User: The target is a MarR family DNA-binding transcriptional regulator from Hyphomicrobiales, and the site is a mostly helical surface toward its C-terminus.

Target sequence: MNRLDLLGFMPFRLNRLATEFSNALAADYARFGIDIPEWRVLATLGMHDAPRSANYVVRCTRTHKSRISRAVGQLAALGFVERLESGDDRREIMLQLTPRGREVYEELLPLLLAREQTLLSCLSPAQASALDDILLTLERSLDLVSHKNRAG

Starting minibinder, 94 residues: GLRPMTEEDKRLLKFYLINIKFNANVLKEYFELVKKGEAIEGDYHQMEKFYIILKFFHRLLREYEKNFGVKVPILKEVKELLKQYLEVMKAHNQ

Backbone model:
């Protein structure tokens, strides 16, 4: 009877790596009173100059709607995100970063990228670039890739 | 006005210097690939990350010079690397 070697099974490998990377970043998030779901909301909104719906954030991050809703609530309580009210209750609630939220995003992003470079320091520049290309290929195949200059 | 550096300010300065030096050196490696005509699309994506990192640490260390009167010689080189990145990306996007 053949056994599946989980260390060779790509979804398991990717999930373990993602967990380890997330754990390594936890301290950077925590100093702003936030965790991974809050960062996902901040990052999604920070990529844009215009308000975005909660549903857009759910789709972009592949994070459950209930977790996004709670993260938005926490970010609003911290003063980083605001909900924009429309005159029509049937419309989607739109979200944007407050000025303070944008400051937090702009401070946090480069620190997280620097942490990422430390985590990936075992890779040569050529290996890091190749990994990026491989991930882009997989993301396109799974319809996950956002165009860098596409408005959401 | 200038204020004295606390021990935490000194520790953070060392951390910022290590990061800016490391990331500047890696960005230069990517620029060499571009000069050789060997850069692939993933290289340009990586260079963007280094640009974001260097721009941030350059700003922080400029504030350290203003607030504490310290000298940070690498900032001149980093400023030129940031300009070079913009030129590289302009050429790439044409």
């Amino acid at each position: 009877m053949n056994r599946l070697d989980l260390l060779g099974f790509m979804p398991f490998r990717l999930n373990r790596l993602a967990t380890e990377f997330s754990n390594a970043l936890a301290a950077d998030y925590a100093r702003f009173g936030i965790d991974i779901p809050e960062w996902r909301v901040l990052a999604t909104l920070g990529m844009h100059d215009a308000p975005r719906s909660a549903n857009y954030v759910v789709r972009c991050t592949r994070t459950h709607k209930s977790r996004i809703s709670r993260a938005v609530g926490q970010l609003a309580a911290l003063g980083f995100v605001e909900r924009l009210e429309s005159g029509d209750d049937r419309r989607e609630i739109m979200l944007q970063l407050t000025p303070r939220g944008r400051e937090v995003y702009e401070e946090l992003l480069p620190l997280l990228l620097a942490r990422e470079q430390t985590l990936l320091s075992c890779l040569s520049p050529a290996q890091a670039s190749a990994l990026d290309d491989i991930l882009l290929t997989l993301e396109r195949s799974l319809d996950l890739v956002s165009h860098k200059n596409r408005a959401g | 006005g200038l204020r004295p550096m606390t021990e935490e300010d000194k520790r953070l300065l060392k951390f910022y210097l290590i990061n800016i030096k490391f990331n500047a050196n890696v960005l230069k490696e990517y620029f060499e690939l571009v000069k050789k005509g060997e850069a692939i699309e993933g290289d340009y994506h990586q260079m963007e990350k280094f640009y974001i990192i260097l721009k941030f640490f350059h700003r922080l260390l400029r504030e350290y010079e203003k607030n504490f009167g310290v000298k940070v010689p690498i900032l001149k080189e980093v400023k030129e690397l940031l300009k070079q990145y913009l030129e590289v990306m302009k050429a790439h996007n044409q």

How do the two meet?

Model: All structures and outcomes here are computed, with each verdict resting on a predicted interface score instead of an experiment. The binder's second helix supplies most of the contacts. Its Ile52, Ile53, Phe56 and Phe57 cover a nonpolar patch around target Pro110, Leu111, Leu113 and Ala114, and its Lys49 pairs with target Glu116. Binder Gly42, Asp43, His45 and Gln46 meet a more polar stretch from target Ala128 to Asp133, while Tyr30, in the binder's first helix, reaches target Pro125.

User: With that as the baseline, what does binder Ile53 to Tyr do?

Model: It underperforms in silico. Ile53 sits against target Leu113 and Ala114, and with tyrosine there the binder cannot be placed reliably. A large ring with a polar tip probably fits this nonpolar spot poorly.

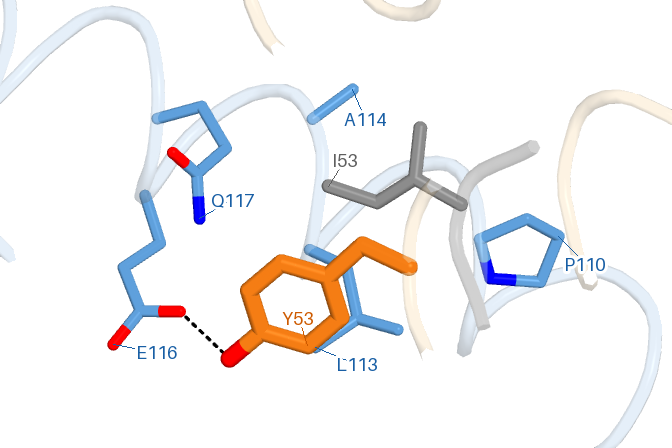
Binder Ile53 to Tyr, with the old side chain gray, the new one orange and target residues, including Leu113 and Ala114, blue. Here and below, any dashes link polar atoms that lie close in one sampled model; the text goes by what most predictions agree on, which may be fewer bonds.

User: What about Gln46 to Phe, earlier in the same helix?

Model: This variant is predicted to bind more weakly. Gln46 rests against target Ala128, whereas phenylalanine leaves the binding arrangement uncertain. The ring may be too bulky or too nonpolar for this stretch.

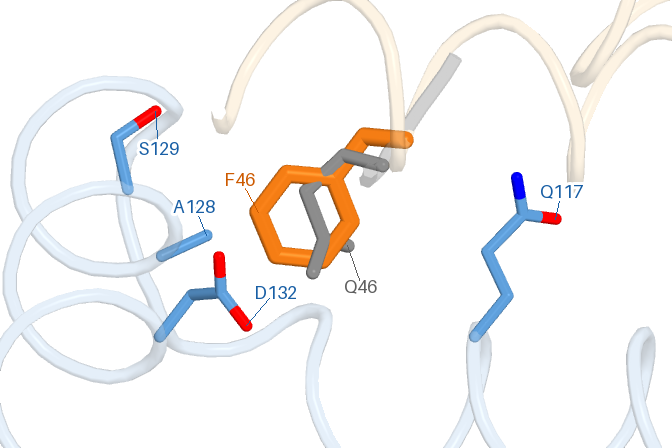
Binder Gln46 to Phe, shown with target Ala128, Ser129 and Asp132.

User: And a small polar residue there, Gln46 to Ser?

Model: It is inferior by the score, again without a dependable model of the complex. Polarity alone seems insufficient, and serine may be too short to reach target Ala128.

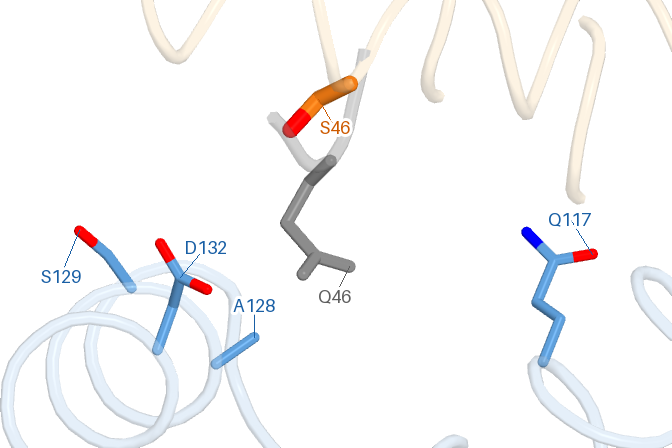
Binder Gln46 to Ser, beside target Gln117, Ala128, Ser129 and Asp132.

User: How does Ile53 to Phe fare?

Model: The substitution is expected to reduce affinity. No trustworthy arrangement emerges to replace isoleucine's contacts with target Leu113 and Ala114. Since phenylalanine lacks tyrosine's hydroxyl, the ring's size or shape is the likelier problem for both.

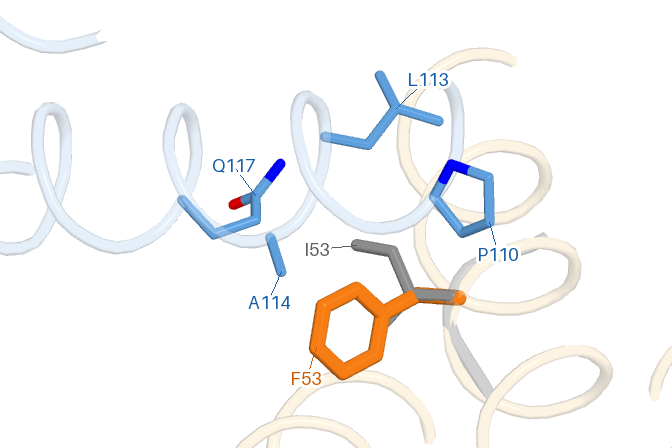
Binder Ile53 to Phe, overlaid on the baseline's pose near target Leu113 and Ala114.

User: What happens with Phe56 to Asn, a helical turn further along?

Model: The variant underperforms in silico. Phe56 covers target Pro110 and Leu111, a nonpolar surface that a small amide presumably cannot bury as well. The variant's placement is too uncertain to show new contacts.

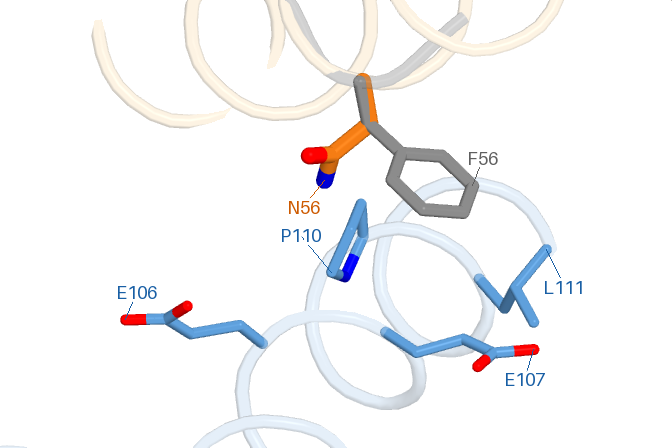
Binder Phe56 to Asn, overlaid on the baseline's pose near target Glu107, Pro110 and Leu111.

User: In the binder's first helix, what about Phe22 to His?

Model: It is about level by the score, so Phe22 stays. Phenylalanine only grazes target Gln117, and histidine makes no consistent contact, which suggests there is little to lose here. Elsewhere, binder Asp43 settles against target Ser129.

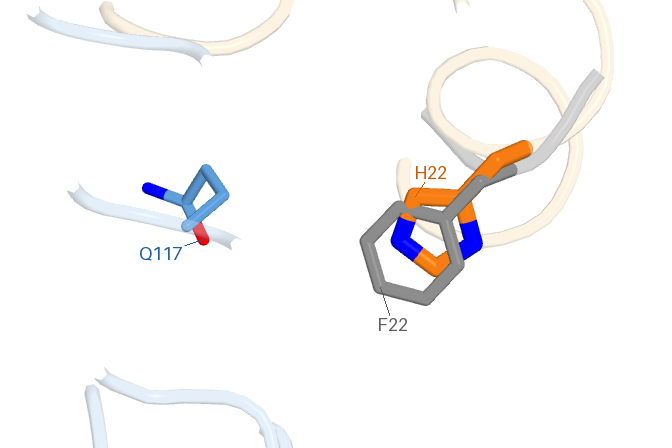
Binder Phe22 to His, shown with target Gln117.

User: And Ile40 to Ala, in the loop before the second helix?

Model: Weaker binding is predicted, and the complex is no longer modelled with confidence. Ile40 only brushes target Asp133, so its contacts do not explain the loss. It might help shape the loop.

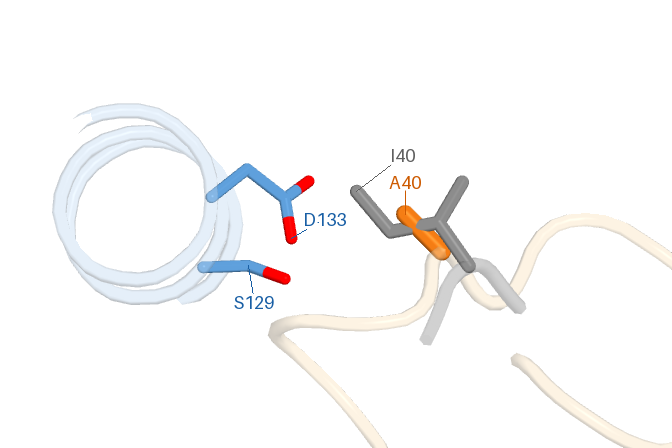
Binder Ile40 to Ala, beside target Ser129 and Asp133.

User: What does Leu60 to Lys do in the second helix?

Model: It outperforms the baseline in silico and is carried forward. Leu60 has no lasting contact with the target, while lysine just reaches target Glu107. Attraction between opposite charges plausibly helps, although the contact is light and binder Ile52 loses touch with target Leu109.

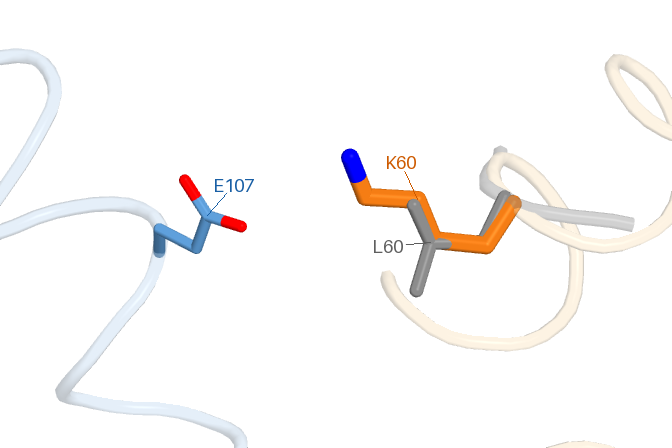
Binder Leu60 to Lys, shown with target Glu107.

User: On that baseline, how does Asp43 to His compare?

Model: Predicted affinity is essentially unchanged, and Asp43 stays. Near the start of the second helix, aspartate hydrogen bonds to target Ser129 through both side chain and backbone. Histidine merely leans against that serine. Binder Gly42 and Tyr30 also lose hydrogen bonds to target Ser129 and Pro125, respectively, and binder Glu29 parts from that proline. The contacts do not explain why these losses cost so little.

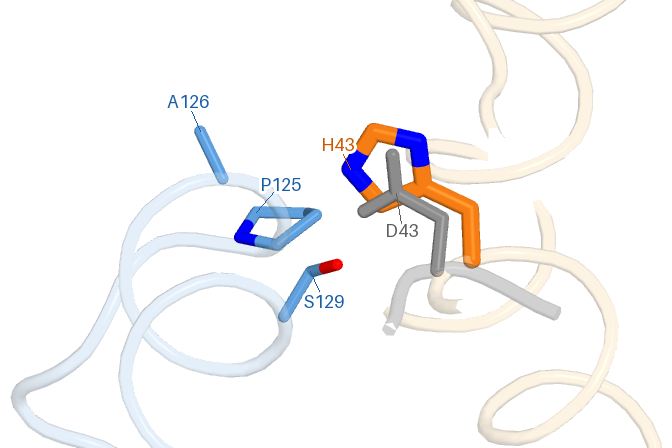
Binder Asp43 to His, near target Pro125, Ala126 and Ser129.

User: What about Gln46 to Thr?

Model: By the score, it is inferior. Gln46 lies against target Ala128 and Ser129 in this baseline, and threonine holds neither. Hydrogen bonds also disappear between binder Gly42 and target Ser129 and Asp133, and between binder Tyr30 and target Pro125. Taken with phenylalanine and serine, this suggests the position needs both length and polarity.

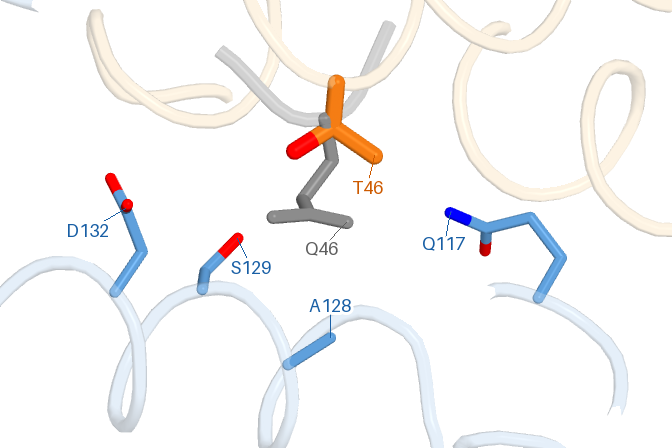
Binder Gln46 to Thr, with target Ala128, Ser129 and Asp132.

User: And its neighbour, His45 to Arg?

Model: This variant is predicted to bind more tightly and becomes the baseline, with Lys60 retained. His45 touches and hydrogen bonds to target Asp132. Arginine forms salt bridges with both target Asp132 and Asp133 and lies against Leu136. Its long, positively charged side chain appears to suit the acidic pair, even though binder Gln46 loses contact with target Ala128.

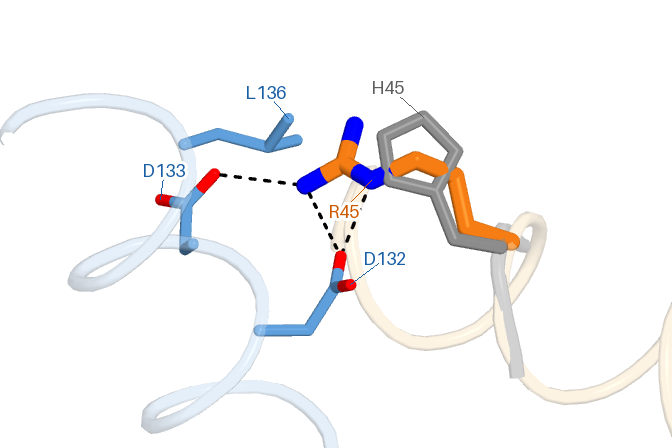
Binder His45 to Arg, with target Asp132, Asp133 and Leu136.

User: Back in the first helix, what does Tyr30 to Gln do?

Model: It underperforms in silico. Tyr30 rests on target Pro125 and hydrogen bonds to its backbone, while glutamine only skims target Pro125 and Ser129. Binder Glu29 and Ile53 also lose their respective contacts with target Pro125 and Ala114. New links from binder Asn23 to target Gln117 and binder Glu48 to target Lys148 apparently cannot compensate.

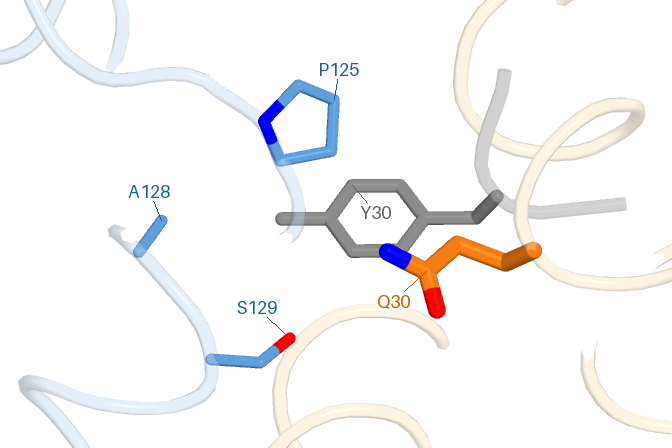
Binder Tyr30 to Gln, near target Pro125, Ala128 and Ser129.

User: How about Lys49 to Asn, in the second helix?

Model: It is predicted to bind far more weakly. Both side chains touch target Leu113, but short, neutral asparagine cannot keep the salt bridge to target Glu116, which is probably the main cost. Binder Arg45 also ends up against target His147 and near the like charge of Lys148, and binder Tyr30 loses its hydrogen bond. A new salt bridge between binder Arg59 and target Glu107 does not rescue the variant.

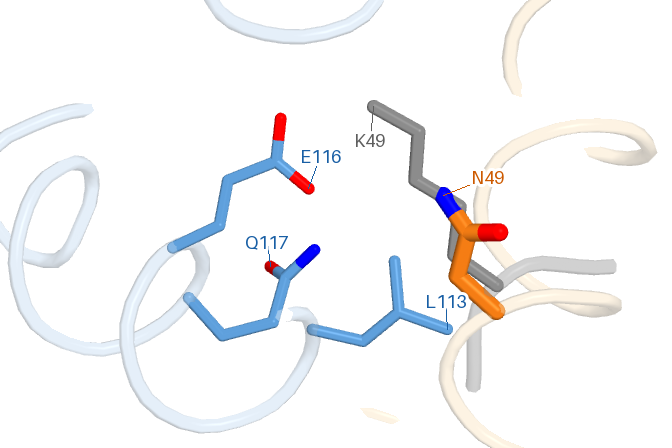
Binder Lys49 to Asn, with target Leu113, Glu116 and Gln117.

User: What does Tyr30 to Ile give?

Model: It is expected to reduce affinity. Isoleucine makes only glancing contact with target Pro125 and has no hydroxyl for the hydrogen bond, though binder Val26 now meets that proline. With glutamine also falling short, a broad aromatic ring seems the better partner for the proline ring.

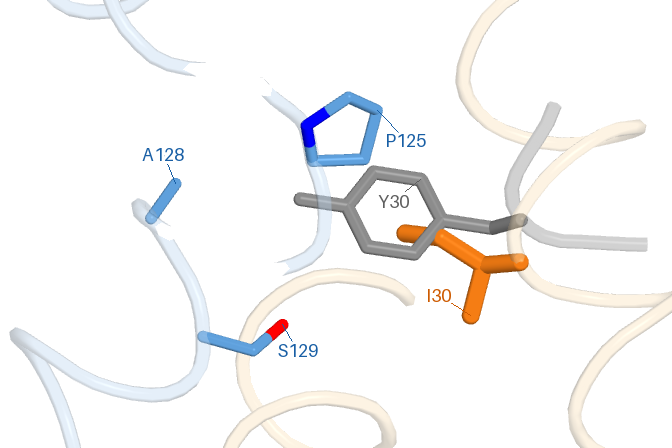
Binder Tyr30 to Ile, beside target Pro125, Ala128 and Ser129.

User: And Asp43 to Thr?

Model: It is far superior by the score and is kept. Threonine retains a side-chain hydrogen bond to target Ser129, though not the backbone one. Binder Leu33 now rests against target Pro125 and Ala126, and binder Ile40 against target Asp133, while Tyr30 loses its hydrogen bond. A compact, neutral side chain may let this region sit closer. Removing the negative charge is unlikely to be the whole reason, since histidine brings no gain.

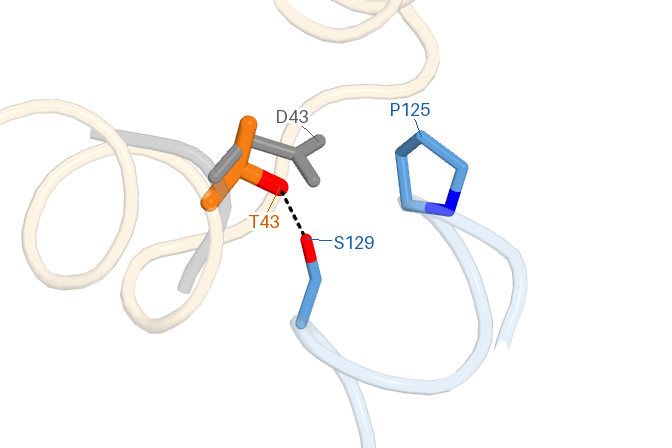
Binder Asp43 to Thr, with target Pro125 and Ser129.

User: Which design ranks highest overall?

Model: The one combining Leu60 to Lys, His45 to Arg and Asp43 to Thr. It far outperforms the start in silico, and its interface is modelled with confidence. In that model, binder Lys60 forms a salt bridge with target Glu107, and binder Gln46 hydrogen bonds to target Asp132.

Final sequence: GLRPMTEEDKRLLKFYLINIKFNANVLKEYFELVKKGEAIEGTYRQMEKFYIILKFFHRKLREYEKNFGVKVPILKEVKELLKQYLEVMKAHNQ

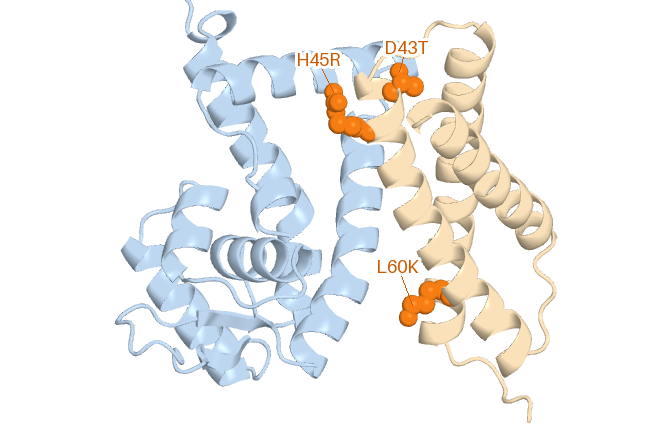
The whole final complex, with the target pale blue, the binder pale orange and side chains that differ from the start as orange spheres.

User: What does this target want from a binder?

Model: The predictions favor a nonpolar helix face bordered by positive charges. Binder Ile52, Ile53, Phe56 and Phe57 cover the target patch from Pro110 to Ala114, with a branched aliphatic side chain preferred at 53 and a large nonpolar one at 56. Long basic side chains meet the target's acids: binder Arg45 with Asp132 and Asp133, binder Lys49 with Glu116, and binder Lys60 with Glu107.

From target Pro125 to Asp133, they favor an aromatic ring at binder position 30, isoleucine over alanine at 40, a small neutral hydrogen bonder at 43 and glutamine's polar reach at 46. Tyr30's ring probably matters more than its hydrogen bond, which the best design lacks. The changes to avoid, by these predictions, are aromatic rings at 53, short or aromatic replacements at 46, loss of the rings at 30 and 56, and especially loss of the long, positive side chain at 49.